Design review of a minibinder against a bacterial HEPN domain-containing protein

Target sequence: MTLASDLLAQAQHLAGREPRRPRQASLRRAVSTAYYALFHLLIREGSQRLVRAPAMQKIIARVFTHTEMSKASRSFSGGTLPQKFVGIIGSQPLPLALRNVANAFVELQQARHEADYNVAKSFSRAEVQSLIDQAEQAFQDWQSVRKTTAGRLYLACLLLWERLDKIK

Starting binder: DRRLRRAYRLTRRFYRYLRREYRRQYRRILRAGGKPDLYEAIRLYVIREVMFLFRDLYRRYRRRLRAERRRRR

Folding the sequences together gives this model.
Amino acid sequence: MTLASDLLAQAQHLAGREPRRPRQASLRRAVSTAYYALFHLLIREGSQRLVRAPAMQKIIARVFTHTEMSKASRSFSGGTLPQKFVGIIGSQPLPLALRNVANAFVELQQARHEADYNVAKSFSRAEVQSLIDQAEQAFQDWQSVRKTTAGRLYLACLLLWERLDKIK
Amino acid sequence: DRRLRRAYRLTRRFYRYLRREYRRQYRRILRAGGKPDLYEAIRLYVIREVMFLFRDLYRRYRRRLRAERRRRR
Repeated sequence: MTLASDLLAQAQHLAGREPRRPRQASLRRAVSTAYYALFHLLIREGSQRLVRAPAMQKIIARVFTHTEMSKASRSFSGGTLPQKFVGIIGSQPLPLALRNVANAFVELQQARHEADYNVAKSFSRAEVQSLIDQAEQAFQDWQSVRKTTAGRLYLACLLLWERLDKIK
Repeated sequence: DRRLRRAYRLTRRFYRYLRREYRRQYRRILRAGGKPDLYEAIRLYVIREVMFLFRDLYRRYRRRLRAERRRRR
């Protein structure tokens, strides 16, 4: 049992907390929690799959930032991935599952920002459930790419986007 | 194979760049007295780990290129 999977389950609980008249507080928290579920999944994967020293895996989370993860995820969601990163993957195209994970991160981060700061927005339960379903699908999609070169490149970009993006 | 040669060159370029960055930052810490704060130390360690990722990749691609050349003969 991981923090990420616990957060995803909590997001589902919050979305259904009030059966008939969902409260905005519950719905907004569900959106934010779904984002943090995916956020912590990727941090754990980056720490475990890229960092060779076990002692360092526990503290490496301090390098991950929302901003660098967002920049890398926008690029990997498919619209703007530079050819240098495509070239590193070699003879394989970017897997659709990886694009879906990156897109889910971008969309959940935007939704979390709306939930936290846009007091004028009213979330519907259907909208919130759709975001949670996207997070669940991203968890499944990640499992299919986590050991691939493309998946490892994505984790490296989540850690060091600005440095890797500078390389010409 | 053009794609494989390109992957080899790109991963080697990324490795060499990160190696230079790692060495530059390591020397800067030594000249400043050798006591980086915890964030600086963790960030330097991460650069090293990602550098090793690209080293392993370009070595793998190099092996594949050598194997393809043998098969053509």

All structures and binding outcomes described here were predicted by computation, not measured.

The first design combined L10F, Q25M, R43H and Y61L, and was predicted to impair binding severely relative to the starting binder, which remained the reference. In the binder's first helix, Leu10 had rested on target Lys84 and Gly87, and Gln25 had grazed target Arg163. In its second helix, Arg43 had lain near that same arginine, and Tyr61 had hydrogen-bonded to the backbone of target Ile88. Leucine cannot make that bond, but with no reliable model of the new complex, no single edit could be blamed.

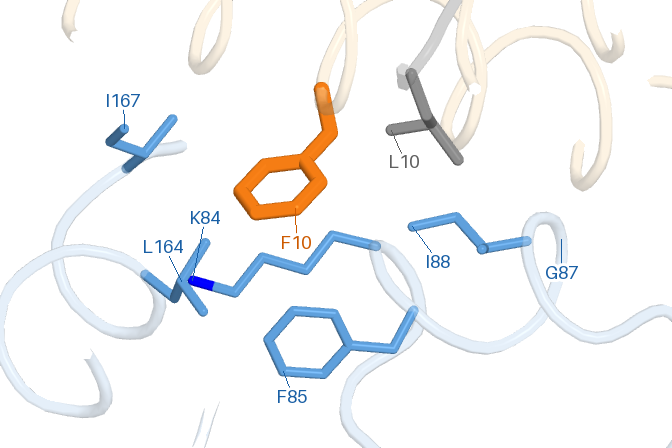
L10F is shown with target Lys84, Gly87 and Ile88, with the old side chain in gray, the new one in orange and target residues in blue. In every panel, a dashed line is a polar contact in that particular model; the text goes by what most predictions agree on, which may be fewer bonds.

A7S, in the first helix, was predicted to improve binding and became the reference. Binder Ala7 had only brushed target Gly87, Ile88 and Gly90, whereas serine hydrogen-bonded to the Gly87 backbone. A small hydroxyl group probably suited this spot because glycine leaves the main chain accessible. Binder Arg6 also gained a hydrogen bond to target Gln83, while binder Val46 lost contact with target Val63.

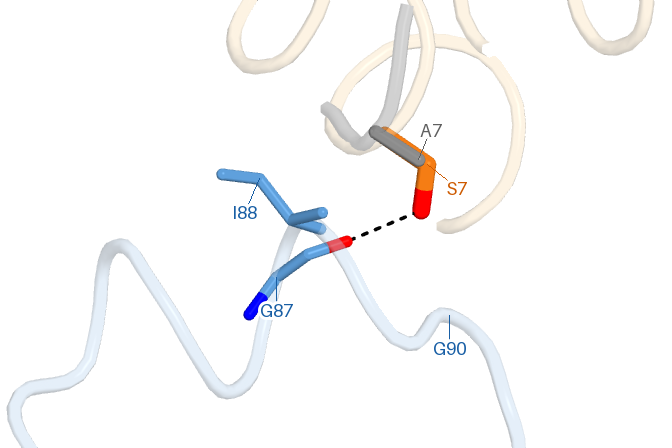
A7S is shown with target Gly87, Ile88 and Gly90.

Together, L38R and I42E in the second helix were predicted to strengthen binding, and both were carried forward. Binder Ile42 had packed against target Ile59 and Val63. Glutamate kept the Ile59 contact and formed a salt bridge with target Arg62, while binder Val46 regained Val63. Binder Leu38 had made no lasting contact, and its replacement put a positive charge near Arg62, which did not explain the gain. A polar residue at 42 may have suited this charged edge better, though the edits were not separated.

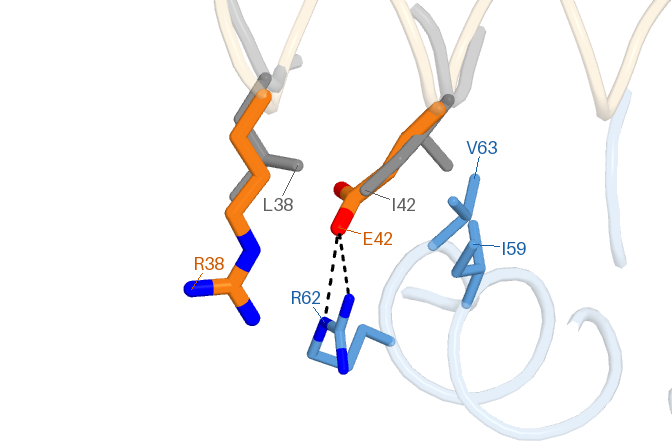
I42E and L38R are shown with target Ile59, Arg62 and Val63.

A design with R6Y, R13E, Y45L and F54V was predicted to weaken binding greatly and was dropped. Binder Arg6 and Arg13 had hydrogen-bonded to the backbone of target Gln83 and Lys168, respectively. Binder Tyr45 had covered target Val51, Met56 and Ile60, and binder Phe54 had met target Ile88, Leu153 and Leu164. No dependable pose emerged, but replacing both arginines and shrinking both rings could have cost polar and hydrophobic contacts at once.

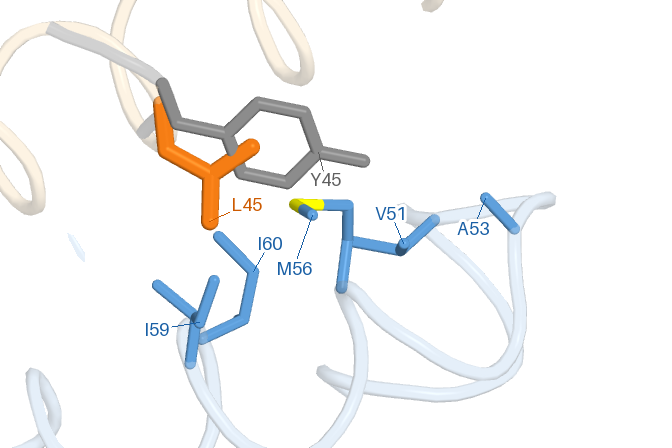
Y45L, laid onto the reference pose, is shown with target Val51, Met56 and Ile60.

S7T, F14P, R38I and L57I were jointly predicted to impair binding sharply, leaving the reference in place. Binder Phe14 had nestled among target Lys84, Phe85, Ile88, Leu164 and Ile167, and proline would both remove that ring and tend to break the first helix. The other edits affected the binder's Ser7 hydrogen bond, its Arg38 near target Arg62 and its Leu57 against target Thr149. Proline was a likely culprit, but the complex could not be modelled with confidence.

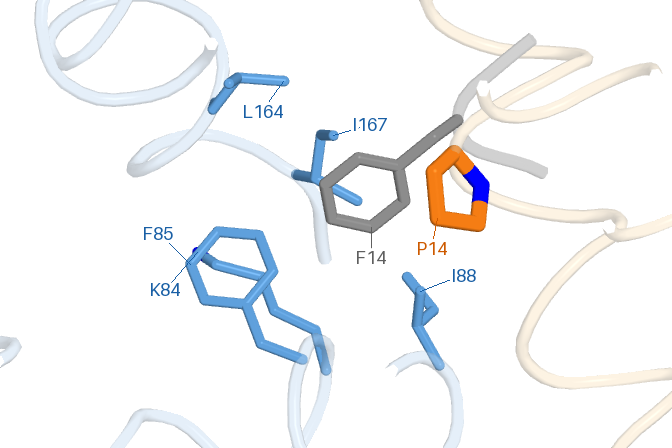
F14P is shown with target Lys84, Phe85, Ile88, Leu164 and Ile167.

The combination of L10Q, R38L, R43H and F54Y was predicted to weaken binding markedly and was not kept. It removed the binder arginines near target Arg62 and Arg163, made the side chain over target Lys84 and Gly87 polar, and added a hydroxyl to the ring facing target Ile88, Leu153 and Leu164. Burying polar groups without partners is costly, which may have mattered here, although there was no trustworthy pose to check.

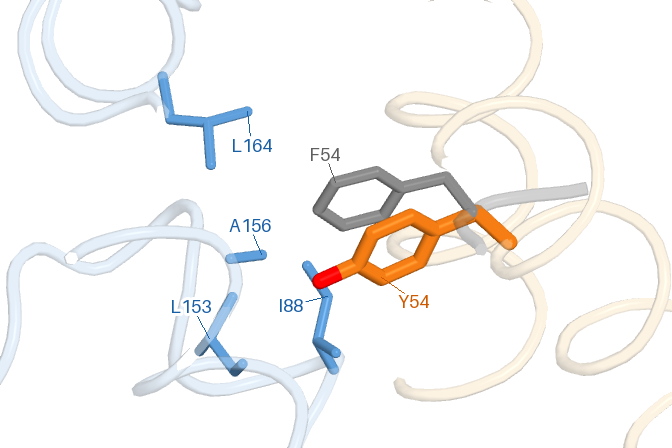
F54Y is shown with target Ile88, Leu153, Ala156 and Leu164.

With R3S, Y45W, V46T and F54G, the design was predicted to impair binding heavily and was set aside. Binder Arg3 had scarcely reached target Gly90, so the second-helix edits seemed more important. They enlarged the ring at 45, removed the one at 54, and put a hydroxyl where binder Val46 had met target Ile60, Val63, Leu159 and Leu160. The binder could not be placed reliably, and their separate effects stayed unknown.

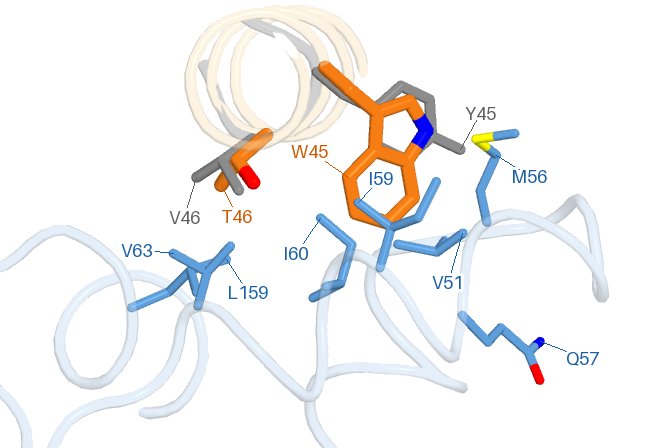
Y45W and V46T, laid onto the reference pose, are shown with target Val51, Met56, Ile60, Val63 and Leu159.

L18M was predicted to leave binding about the same, so the reference kept leucine. In the first helix, Leu18 had packed against target Leu164, while methionine only skimmed target Leu160 and Leu164. Binder Val50 picked up target Ala156. Either hydrophobic side chain seemed adequate here.

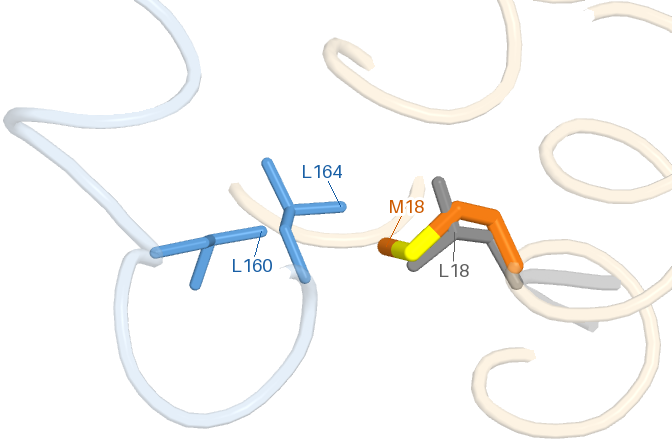
L18M is shown with target Leu160 and Leu164.

A design carrying R6E, R13D, E42K and D56P was predicted to weaken binding drastically and was discarded without yielding a credible pose. Acidic residues cannot donate the hydrogen bonds that binder Arg6 and Arg13 had made to the target backbone. Lysine at 42 would face target Arg62 with a like charge where there had been a salt bridge. Binder Asp56 had no stable target contact, but proline there could have bent the second helix. Any of these might have contributed.

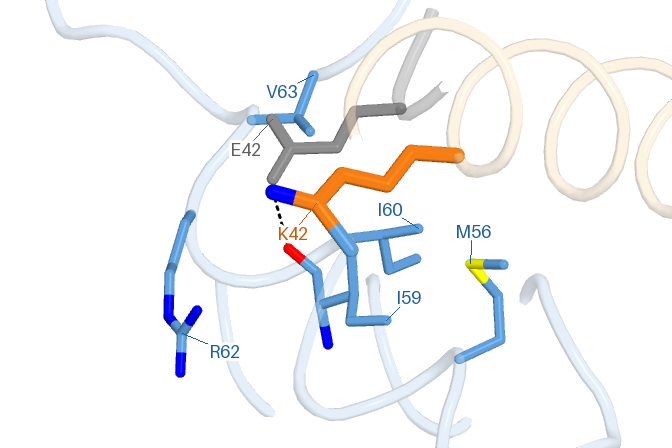
E42K is shown with target Ile59, Arg62 and Val63.

Pairing R38T with Y45I was predicted to make little difference to binding, and neither edit was retained. Threonine at 38 had no lasting target contact, and removing the like charge near target Arg62 brought no evident benefit. Isoleucine at 45 kept target Met56 and Ile60 and traded Val51 for Ile59, while binder Glu42 gained target Val63. This hydrophobic patch apparently did not require an aromatic ring.

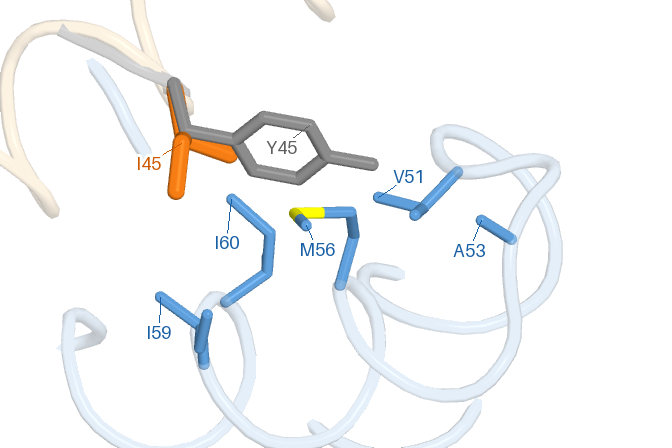
Y45I is shown with target Val51, Met56, Ile59 and Ile60.

For Y45F with L53G, predicted binding was essentially unchanged, and the reference stood. Binder Phe45 covered target Val51, Met56 and Ile60 as tyrosine had, suggesting that the hydroxyl was dispensable. Glycine gave up binder Leu53's packing on target Leu50 and Arg152. Elsewhere, binder Tyr17 gained target Arg163, binder Thr11 lost target Ile88, and binder Arg60 no longer lay near target Arg152. Leu53 may have contributed little, or these shifts may have offset its loss.

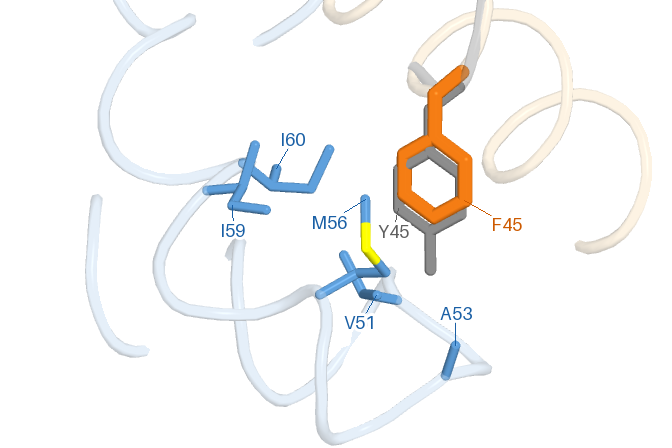
Y45F is shown with target Val51, Met56 and Ile60.

On its own, E42Q was predicted to have no clear effect on binding and was not adopted. Glutamine lost the salt bridge to target Arg62 but packed against target Val63 as well as Ile59. The bridge therefore seemed unnecessary, and the earlier gain could not simply be credited to charge pairing.

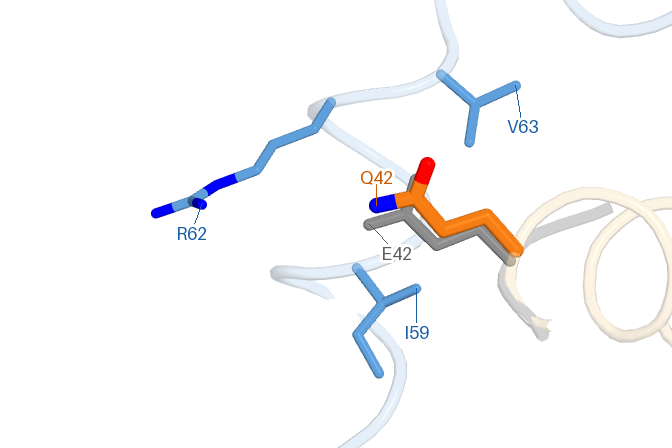
E42Q is shown with target Ile59, Arg62 and Val63.

The design with T11S, E49K, L53F and Y61R was predicted to improve binding and became the new reference. In the second helix, Phe53 lay against target Arg152, Leu153 and Ala156, where leucine had met Leu50 and Arg152. Binder Lys49 added target Leu50 to the Val51 contact that glutamate had made. Binder Arg61 hydrogen-bonded to target Thr149, replacing tyrosine's bonds to the backbone of target Ile88 and Ile89.

The contacts around target Ile88 also rearranged. Binder Ser11 only grazed it, where threonine had packed, and binder Phe54 lost it. Binder Ser7 and Leu10 now packed against it, and Ser7's hydrogen bond moved from the target's Gly87 backbone to that of Ile88. The broader ring at 53 and the room freed at 11 may have let the helices seat better, but no edit was isolated.

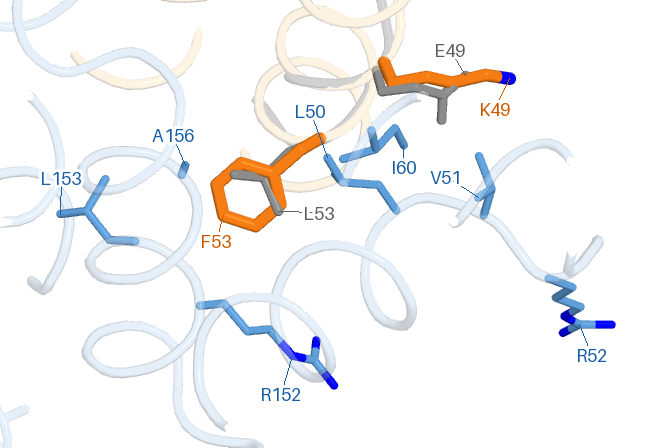
L53F and E49K are shown with target Leu50, Val51, Arg152, Leu153 and Ala156.

R6L with R43E was predicted to weaken binding, and the reference was kept. Binder Arg43 had packed on target Val63 and lain near target Arg163. Glutamate turned that like-charge pairing into a salt bridge but lost the Val63 contact. Leucine at 6 still touched target Gly87 but could not keep arginine's hydrogen bond to the backbone of target Gln83. Those losses may have outweighed the attractive-looking new bridge.

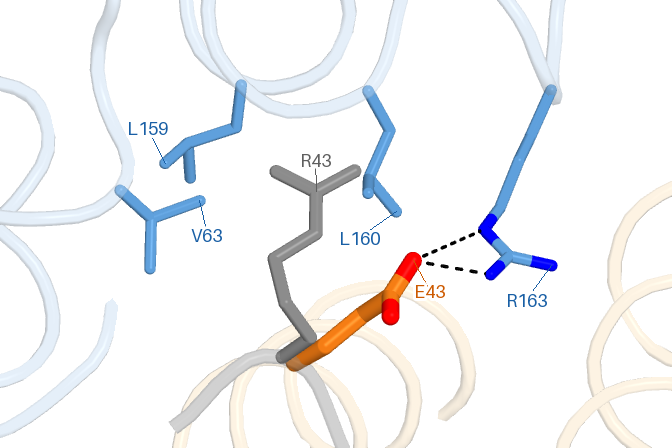
R43E is shown with target Val63, Leu159, Leu160 and Arg163.

Binding was predicted to hold roughly steady with I29V and V46A, which were not carried forward. Neither side chain at binder position 29 made lasting contact with the target. Alanine at 46 kept target Val63 and Leu159 but no longer reached Ile60 or Leu160, so a smaller nonpolar residue appeared sufficient there.

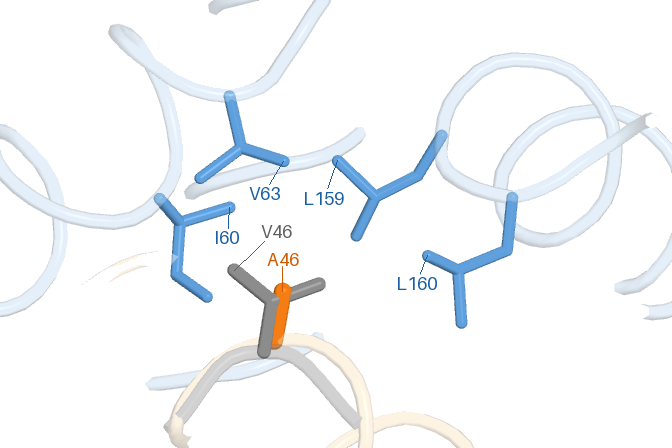
V46A is shown with target Ile60, Val63, Leu159 and Leu160.

Combining F14R, Y17T, E21K and Y45F was predicted to impair binding severely, and the reference stayed. No convincing pose was obtained. Y45F had been tolerated earlier, which pointed toward the first-helix edits. These put a charge into the largely hydrophobic site of binder Phe14, removed the ring that binder Tyr17 had laid on target Ile167, and reversed the charge of binder Glu21, which had formed a salt bridge with target Arg163.

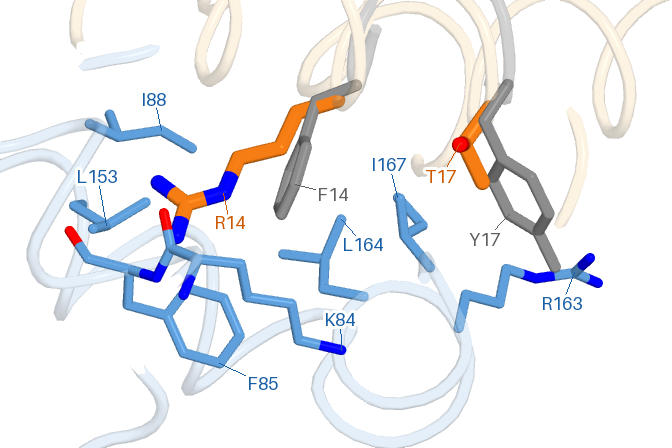
F14R and Y17T, laid onto the reference pose, are shown with target Phe85, Ile88, Arg163, Leu164 and Ile167.

I47L was predicted to neither strengthen nor weaken binding appreciably, and isoleucine was retained. Both side chains packed against target Arg163 from the second helix, suggesting that the branching pattern mattered little.

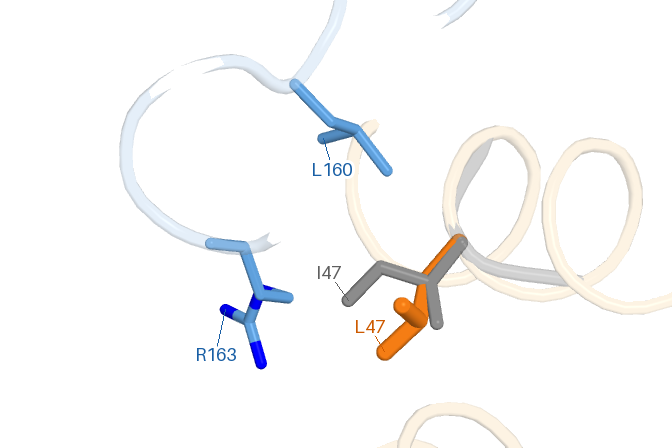
I47L is shown with target Leu160 and Arg163.

The best design overall carried A7S, T11S, L38R, I42E, E49K, L53F and Y61R. It was predicted to bind far more strongly than the starting binder, and its interface was modelled with confidence.

Final sequence: DRRLRRSYRLSRRFYRYLRREYRRQYRRILRAGGKPDRYEAERLYVIRKVMFFFRDLYRRRRRRLRAERRRRR

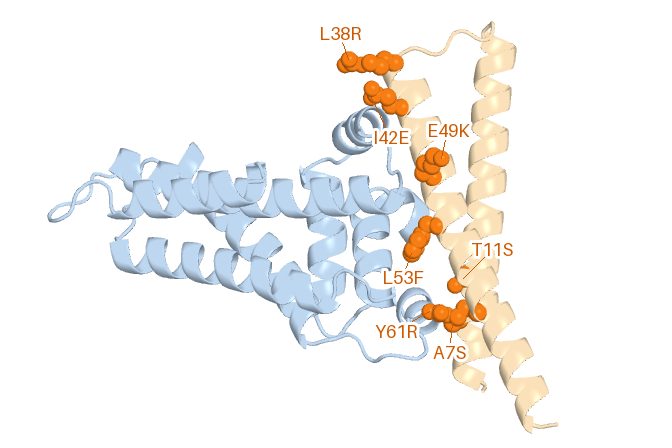
The whole final complex is shown with the target in pale blue, the binder in pale orange and the side chains that differ from the start as orange spheres.

Overall, the predictions favored two intact helices presenting hydrophobic side chains, bordered by hydrogen-bond donors. On the binder's first helix, Leu10, Phe14, Tyr17 and Leu18 covered the target surface around Ile88, Leu164 and Ile167. Serine at 7, able to bond to the target backbone, was the only edit predicted to improve binding by itself. Binder Arg6 and Arg13 also bonded to the backbone, and Glu21 paired with target Arg163.

On the second helix, the predictions favored glutamate or glutamine at 42 beside target Arg62, and hydrophobic residues at 45, 46 and 47, with some freedom of size or shape. Binder Val50 and Phe54 covered target Leu160, Leu153 and Leu164. Lys49, Phe53 and Arg61 were favored as a group with Ser11.

The predictions argued against helical prolines, replacing Phe14 or Phe54, and giving up the arginines at 6 and 13, although all of that evidence came from designs with several edits. They also gave no reason to sacrifice packing or backbone hydrogen bonds for a new salt bridge.